Scientist: A phenylalanine in a loop, flanked by acidic residues, marks this site on a CheY-like receiver domain from Kordiimonas.

The target is: MQTKKIDFSKLNALIAMSNDQLGRSVWHFLRDQGIGSCMMVTSAKDAVARMQANRFNLYFVDYDLPEFGGVDFIKFLRLCDGDIAEAFAVMVIPSPDKEKVMAARDGGCHEILGLPLTAKLLMTRMTHMIGNPKPFIRAATYIGPCRRREVVRIYHGTDRRNRSRLVNA

The starting 63-residue minibinder is: MEKELDEETLRRVLERAQELRLDRLAERLVKFFSKKGPDPEEVIREVEEFLEMMEKVRRRGSR

Predicted complex (target, then binder):
């Protein structure tokens, strides 16, 4: 797979997760990549407070975010005027099911991740999301990245890159 | 039995929540007040403060 270069120094991230261990995992990953800025909060109220004084272009949000859940938070994000509405948004769903995944997609998330959050998973999904961004839609009933069956999905099983290509180091 | 704590105030708050697409917040508020949850005036005040903060953030996106 050809690795796209993400300039993490241009990213300003807000991590809004009620689970501290989960939030720190994302925080450490982003820090290791040289992110421009990164803040962590554990509730929607605190997230909004940070947004009053800061502009973020990348959000990691927990489905179970207090006080009203990550889906409503992302819907709110998509209603913001200007560039704020177009920020990259990643939903983390610790206990996923079809209803939660559909709600997150319909709320306007770019990516939906389950556990475990590994550095490899995060890098793969961010490279896809930022390196090949979906068109942003502003319609009467939906604001967010295009939801259509973007066939650009993470490959699983048979690796198109080369099965014997797991190059040692 | 407590008199309906100001159904008009609740309706206004719900409309504001819906304008911000906060469907779960609105649902929780309806359930809270229908069950006559404790300290309804405090809950409304807290929600109104939160909605005000969100509205300010929403508008900061315009230059």
């Amino acid at each position: 797979m050809q690795t796209k270069k993400i300039d993490f120094s241009k990213l300003n991230a807000l991590i809004a997760m009620s689970n501290d261990q989960l939030g720190r995992s994302v925080w450490h990953f982003l820090r290791d990549q040289g992110i421009g800025s990164c803040m962590m909060v554990t509730s929607a109220k605190d997230a909004v407070a940070r947004m009053q004084a800061n502009r973020f272009n990348l959000y990691f949000v927990d489905y179970d975010l207090p006080e009203f859940g990550g889906v409503d938070f992302i819907k709110f994000l998509r209603l913001c005027d200007g560039d704020i509405a177009e920020a990259f948004a990643v939903m983390v769903i610790p206990s996923p099911d079809k209803e939660k995944v559909m709600a997150a997609r319909d709320g306007g998330c770019h990516e939906i991740l389950g556990l475990p959050l590994t550095a490899k998973l995060l890098m793969t999904r961010m490279t896809h999301m930022i390196g090949n961004p979906k068109p942003f839609i502003r319609a009467a009933t939906y604001i967010g990245p295009c939801r259509r069956r973007e066939v650009v999905r993470i490959y699983h099983g048979t690796d198109r890159r080369n099965r014997s290509r797991l190059v040692n180091a | 039995m407590e008199k309906e704590l100001d159904e008009e105030t609740l309706r206004r708050v719900l409309e504001r929540a819906q304008e911000l697409r906060l469907d779960r917040l609105a649902e929780r508020l309806v359930k809270f007040f229908s069950k006559k949850g404790p300290d309804p005036e405090e809950v409304i005040r807290e929600v109104e403060e939160f909605l005000e903060m969100m509205e300010k953030v929403r508008r900061r996106g315009s230059r």

Colleague: All structures and binding effects here are predicted, not measured. Changes are always in the binder, and the residues they touch are the target's.

Scientist: The first round is L20Q+F50H+R58K. L20 grazes F76 and L79, F50 rests against A44, K45, V48 and F68, and R58 meets L79, C80 and D81. What is the impact on binding?

Colleague: Strongly negative, most likely. No reliable bound arrangement emerges, so contacts cannot single out a cause. The start remains our working design.

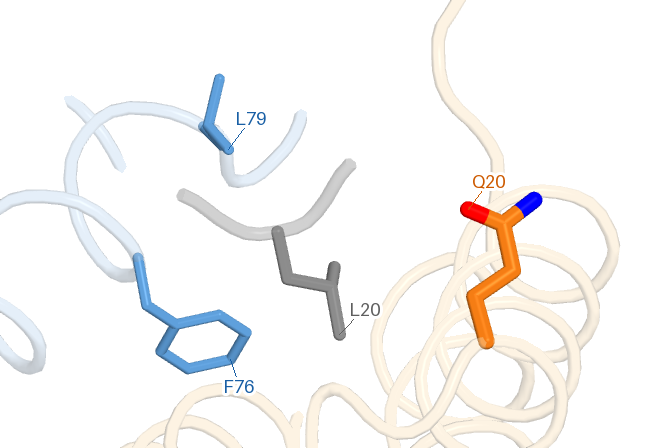
L20Q overlaid on the earlier pose near target F76 and L79, with the old side chain gray, the new orange and target residues blue. In every panel, a dashed line is a polar contact in that particular model; some don't hold up in repeat predictions, and the text doesn't count them.

Scientist: In helix 2, L25 touches F68 and hydrogen-bonds through its backbone to D72. Is L25Y a gain-of-binding variant?

Colleague: Yes, the predicted gain is large, and it becomes the working design. Tyrosine lies against F68, D72 and F76 and hydrogen-bonds to the D72 and F76 backbones. Binder R28 gains contact with F68 and a salt bridge to D72, though binder R21 and L22 lose contacts. The larger, polar-tipped ring probably fills this space better.

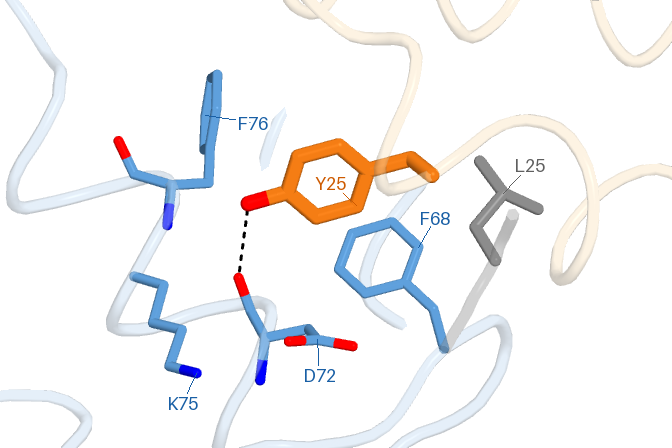
L25Y beside target F68, D72, K75 and F76.

Scientist: Categorise Y25H+F50H+R63Q for affinity. It replaces that tyrosine, F50, which now also touches E67, and R63, which brushes R55.

Colleague: Affinity-neutral in prediction, so it is not kept. H25 retains the tyrosine's neighbours without the F76 hydrogen bond, while H50 touches only K45 and F68. Histidine's ring may preserve enough packing, or opposing effects may cancel.

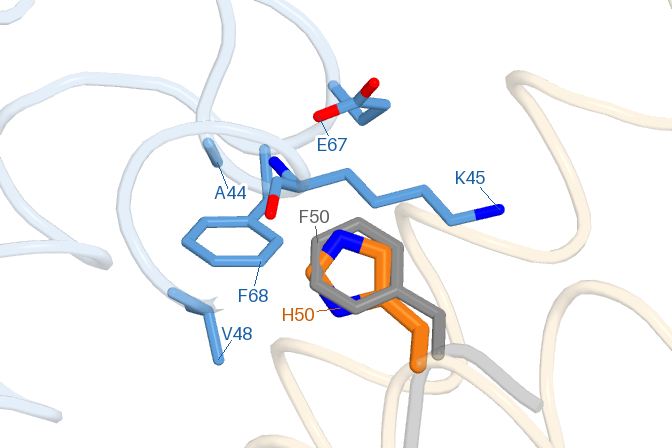
F50H among target A44, K45, V48, E67 and F68.

Scientist: Is F32I+F50Y+K56Q a downgrade? F32 covers P66 and E67, F50 bridges the V48 helix and F68 loop, and K56 skims Q52.

Colleague: Yes, a predicted downgrade. I32 loses P66. Y50 hydrogen-bonds to E67 and the K45 backbone but leaves A44 and V48, and Q56 bonds to Q52. Binder E46 also loses its salt bridge to K45. The new hydrogen bonds apparently cannot repay these losses.

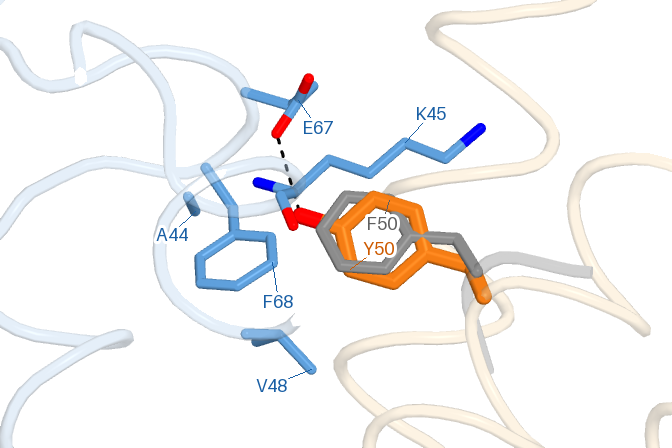
F50Y with target K45, V48, E67 and F68.

Scientist: In helix 3, M53 lies across K45, V48 and A49, while binder I44 and E55 have no stable target contact. How does I44L+M53E+E55R affect binding?

Colleague: Negatively, the prediction suggests. E53 trades methionine's packing for a salt bridge to K45, and binder E46 loses its own. That may be a poor exchange, though the other changes could act through the binder's fold.

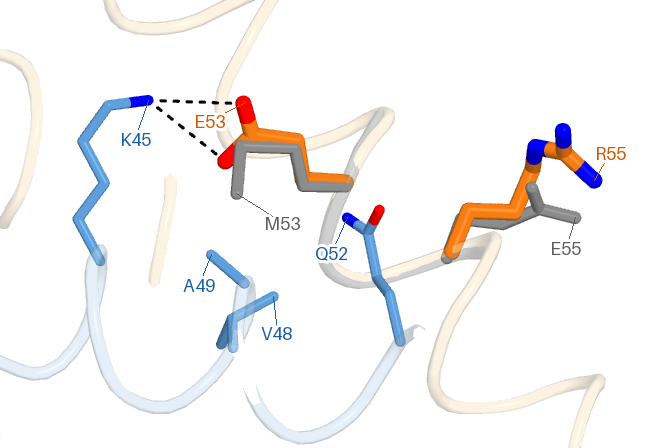
M53E and E55R with target K45, V48, A49 and Q52.

Scientist: Does R24D+M53R+K56N gain binding? R24 forms a salt bridge with D72 near positive K75, M53 covers the V48 patch, and K56 grazes Q52.

Colleague: No, it is expected to lose binding. D24 has no lasting contact, R53 leans on Q52, and N56 still only grazes it. Placing an acid near target D72 and uncovering the patch could both hurt.

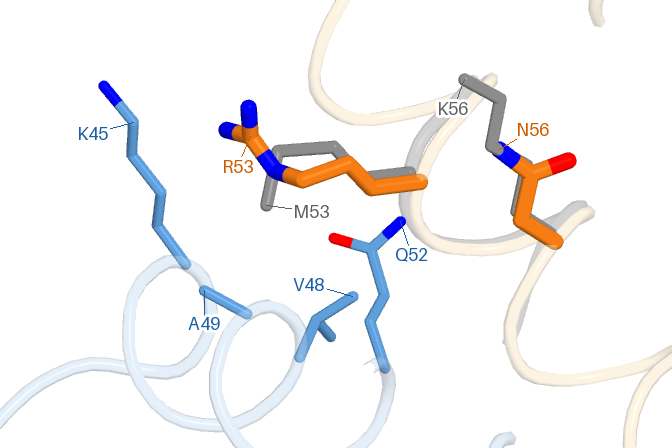
M53R and K56N near target K45, V48, A49 and Q52.

Scientist: How would you categorise Y25H+F32Y+R63Q? Y25 sits among F68, D72 and F76, F32 covers P66 and E67, and R63 brushes R55.

Colleague: Affinity-enhancing, as modelled, and all three changes enter the working design. H25 and Y32 keep their predecessors' packing partners, and Q63 leaves R55. Binder R21 and R58 regain contacts with L79. Y25H+R63Q was neutral alongside F50H, so adding Y32, keeping F50, or both probably matters.

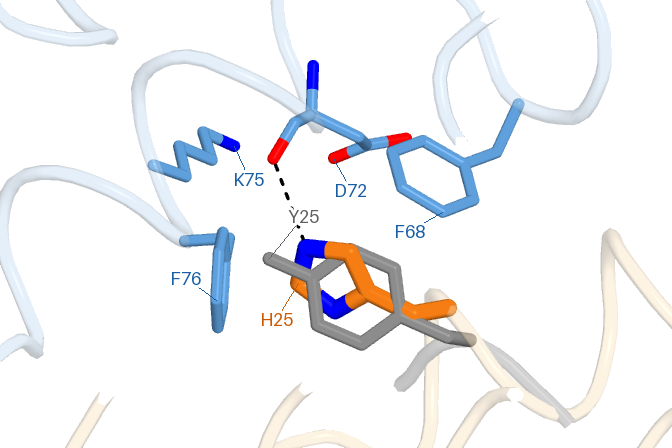
Y25H beside target F68, D72, K75 and F76.

Scientist: Would R24H+F50H+R58K be a downgrade from that? R24 pairs with D72, F50 bridges helix and loop, and R58 meets L79, C80 and D81.

Colleague: No, essentially a lateral move in prediction. H24 hydrogen-bonds to D72. H50 loses V48 but bonds to E67 and the K45 backbone, perhaps compensating. K58 keeps L79 packing and the backbone bond to D81.

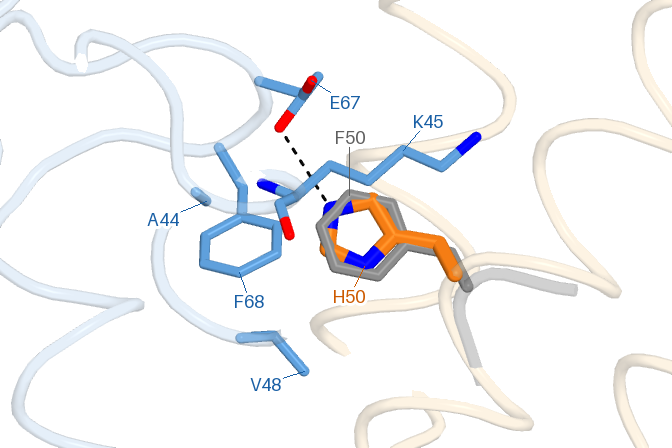
F50H facing target A44, K45, V48, E67 and F68.

Scientist: R21 touches L79, F50 spans V48 and F68, and S62 touches D81. What is the impact of R21K+F50I+S62Q?

Colleague: Negligible, most likely. K21 keeps L79, I50 reaches only K45, and Q62 adds a hydrogen bond to D81. The contacts do not readily explain why so much lost packing is tolerated.

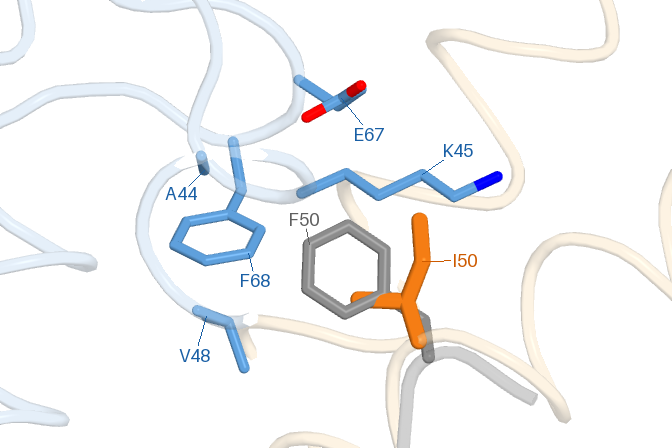
F50I with target A44, K45, V48 and F68.

Scientist: Is F33I+F50L+S62N a gain-of-binding variant? F33 rests on E67, with binder F50 and S62 placed as before.

Colleague: No, it shows a large predicted loss. I33 leaves the target and L50 keeps only K45 and V48, although N62 bonds to D81. Binder L29 also loses F68, and binder E46 and M53 lose K45. Removing both rings may loosen the hold on the target's F68 loop.

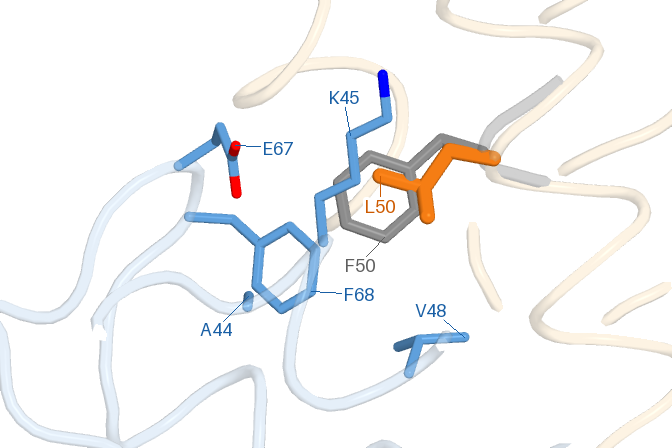
F50L among target K45, V48, E67 and F68.

Scientist: Categorise R24H+M53Q+R58K. The old residues contact D72, the V48 patch and the L79 to D81 stretch, respectively.

Colleague: Computed as affinity-neutral. H24 hydrogen-bonds to D72, Q53 shifts to Q52, and K58 stays along its stretch. Methionine's packing seems dispensable in this combination.

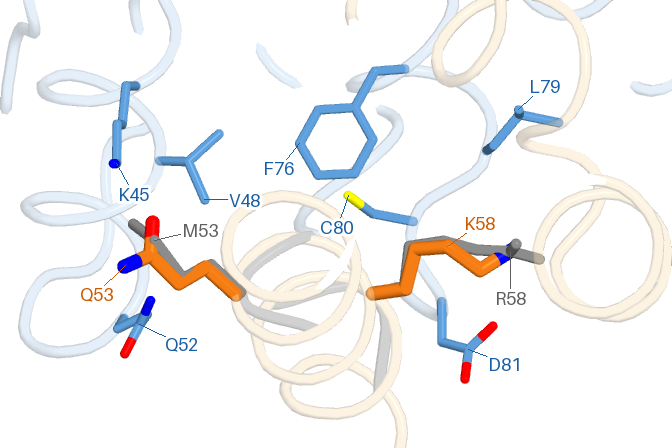
R58K and M53Q with target V48, Q52, L79 and D81.

Scientist: Should R21K+M53E+R58K count as a downgrade? Both arginines touch L79, and M53 covers K45, V48 and A49.

Colleague: No, the prediction is a lateral move. Both lysines keep L79, and E53 again takes the K45 salt bridge from binder E46. The earlier loss with M53E therefore probably depends on the surrounding sequence.

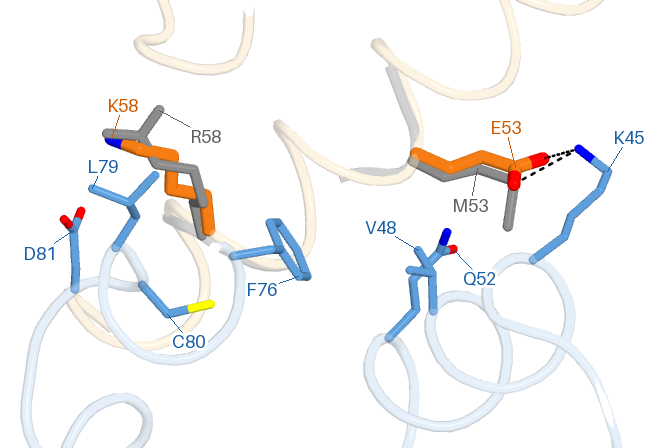
R58K and M53E with target K45, V48, L79 and D81.

Scientist: R21K+S34I+R58K changes those same arginines plus S34, which has no lasting target contact. How does it affect binding?

Colleague: Negligibly, most likely. I34 stays off the target, and the lysines preserve the packing, though K58 lacks the hydrogen bond to L79. Their long, positive side chains seem adequate substitutes.

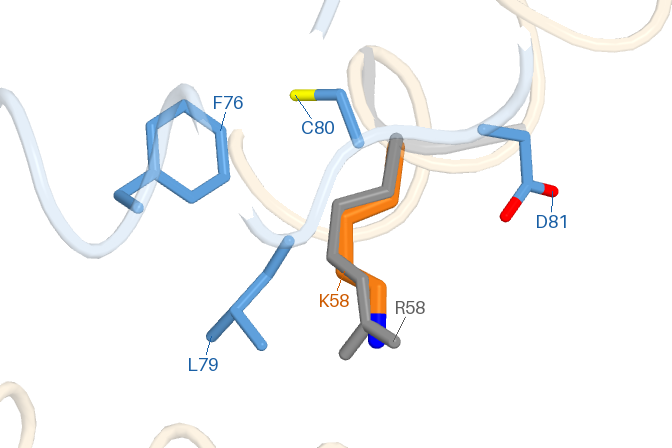
R58K beside target F76, L79, C80 and D81.

Scientist: Does R21W+F50Y+M53A gain binding? R21 touches L79, while binder F50 and M53 share K45 and V48.

Colleague: No, predicted binding falls. W21 merely skims L79, Y50 again gains hydrogen bonds but loses V48, and A53 hardly reaches the target. Thinner cover over target V48 is a plausible contributor.

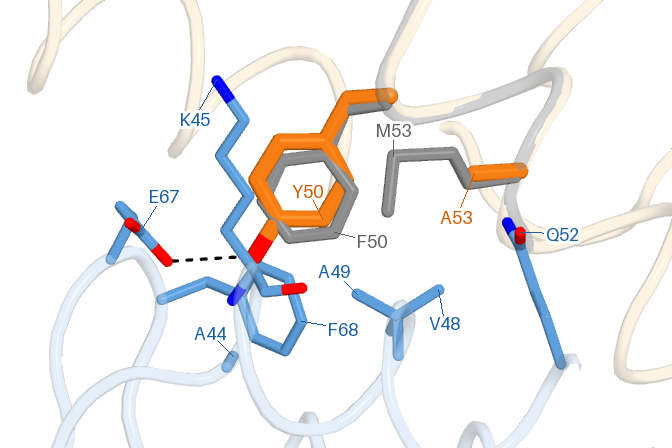
F50Y and M53A near target K45, V48, Q52 and F68.

Scientist: R28 lies against F68, hydrogen-bonds to its backbone and forms a salt bridge with D72. Which category fits R28K?

Colleague: Affinity-neutral by prediction, so arginine stays. Lysine loses the hydrogen bond but keeps the packing and salt bridge, suggesting that charge and reach suffice here.

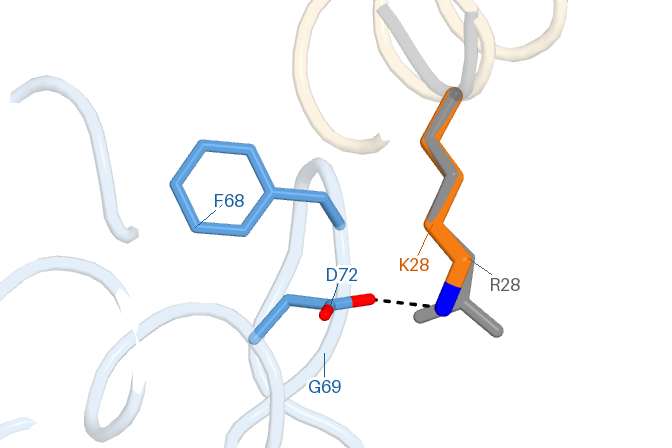
R28K next to target F68, G69 and D72.

Scientist: Is L22E+F33Y+R60N a downgrade? L22 grazes F76 and L79, and F33 rests on E67. R60 hydrogen-bonds to the backbones of M51, Q52 and N54, and through its own backbone to R55.

Colleague: Yes, a modelled downgrade. E22 and Y33 make only glancing contacts, and N60 loses the whole network. Asparagine is probably too short to cap the end of that target helix, though a charge near target F76 could also hurt.

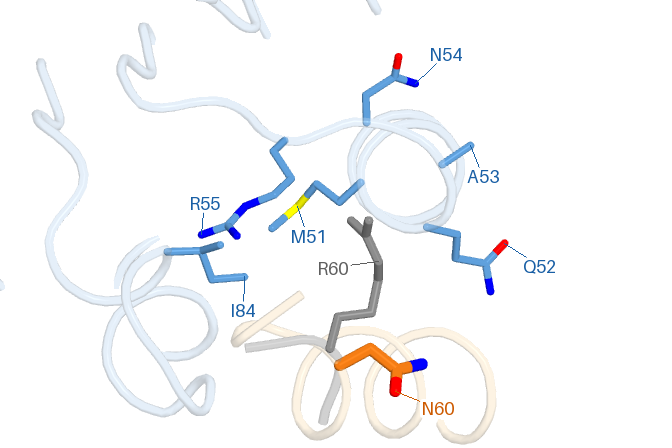
R60N near target M51, Q52, N54 and R55.

Scientist: R24 pairs with D72 close to K75, F33 touches E67, and R58 runs along L79 to D81. What is the impact of R24H+F33Y+R58K?

Colleague: Positive, most likely, and it becomes the working design. H24 hydrogen-bonds to D72, Y33 brushes K45 and E67, and K58 holds L79 and D81. Less repulsion from target K75 may help, but R24H+R58K also appears in neutral variants and F33Y in a losing one, so no single change earns the credit.

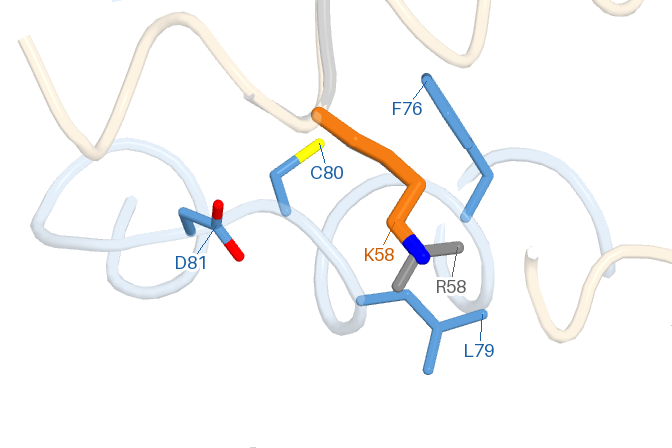
R58K with target F76, L79, C80 and D81.

Scientist: Is K31E+Y32S+V43A a gain-of-binding variant? Y32 covers P66 and E67, and the other two lack stable target contacts.

Colleague: No, it is predicted to lose binding. S32 keeps E67 but loses P66. Aromatic rings stack well on proline, which may explain the loss, although the other changes could destabilise the binder.

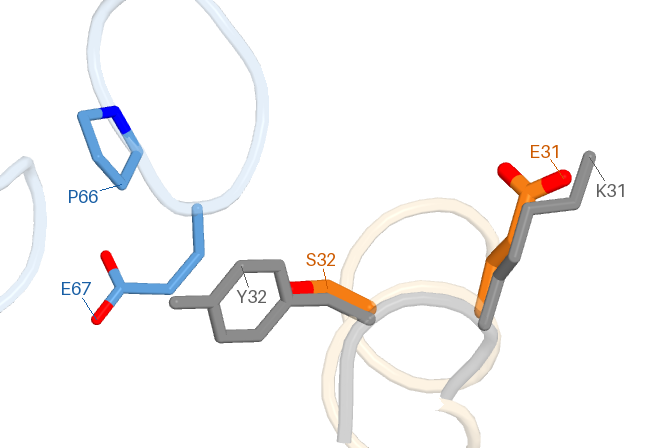
Y32S and K31E with target P66 and E67.

Scientist: Categorise L29E+E49I+K58Y. L29 lies against E67 and F68, E49 forms a salt bridge with K45, and K58 meets L79 and D81.

Colleague: Strongly affinity-reducing in prediction, with no trustworthy pose to inspect. An acid beside target E67 and a lost salt bridge are plausible causes, but the tyrosine cannot be excluded.

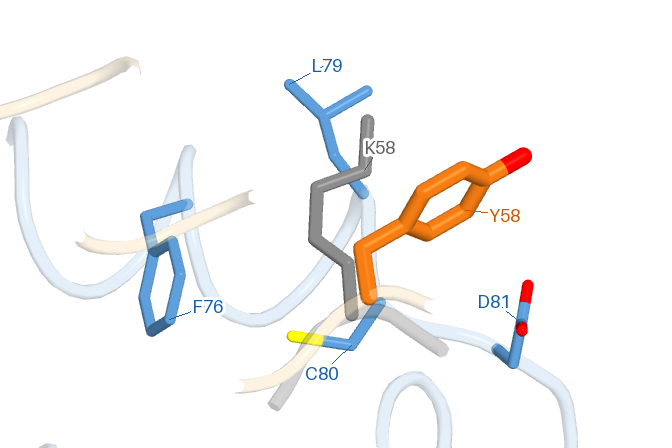
K58Y with target F76, L79, C80 and D81.

Scientist: Which design comes out best overall?

Colleague: The one carrying R24H+L25H+F32Y+F33Y+R58K+R63Q relative to the start. It is predicted to bind far better, with a confidently modelled interface.

Its sequence is: MEKELDEETLRRVLERAQELRLDHHAERLVKYYSKKGPDPEEVIREVEEFLEMMEKVKRRGSQ

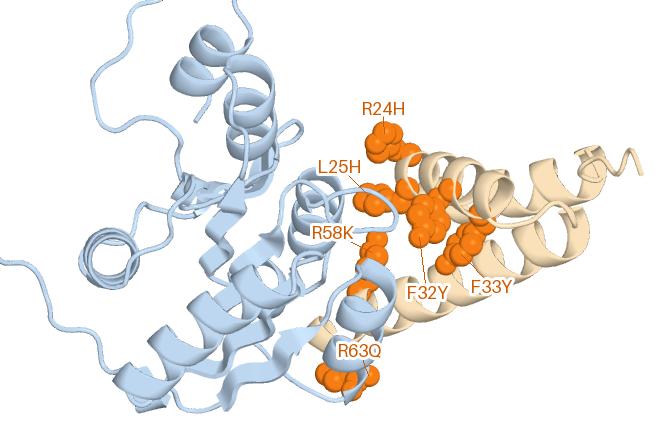
The final complex, with the target pale blue, the binder pale orange and side chains that differ from the start as orange spheres.

Scientist: So what does this target want from a binder?

Colleague: The predictions favor a hydrogen-bonding ring at binder position 25, against target F68, D72 and F76. Tyrosine there is the only isolated gain, and histidine also serves. Around it, they favor a partner for D72 at 24, a long positive side chain at 28, leucine at 29, and aromatics at 32 and 33 by the target loop.

On helix 3, the favored design covers the target's V48 and F76 surface with hydrophobic F50, M53, M54 and V57, though the last two are never varied. Binder E46 and E49 pair with target K45, lysine or arginine at 58 lies along L79, and binder R60 bonds to the backbone around Q52.

Replacing binder F50 or M53 is sometimes tolerated but never part of an improvement. The predictions also caution against acids at 22, 24 or 29, removing the rings at 32 or 33, and shortening R60, although each warning comes from changes made in combination.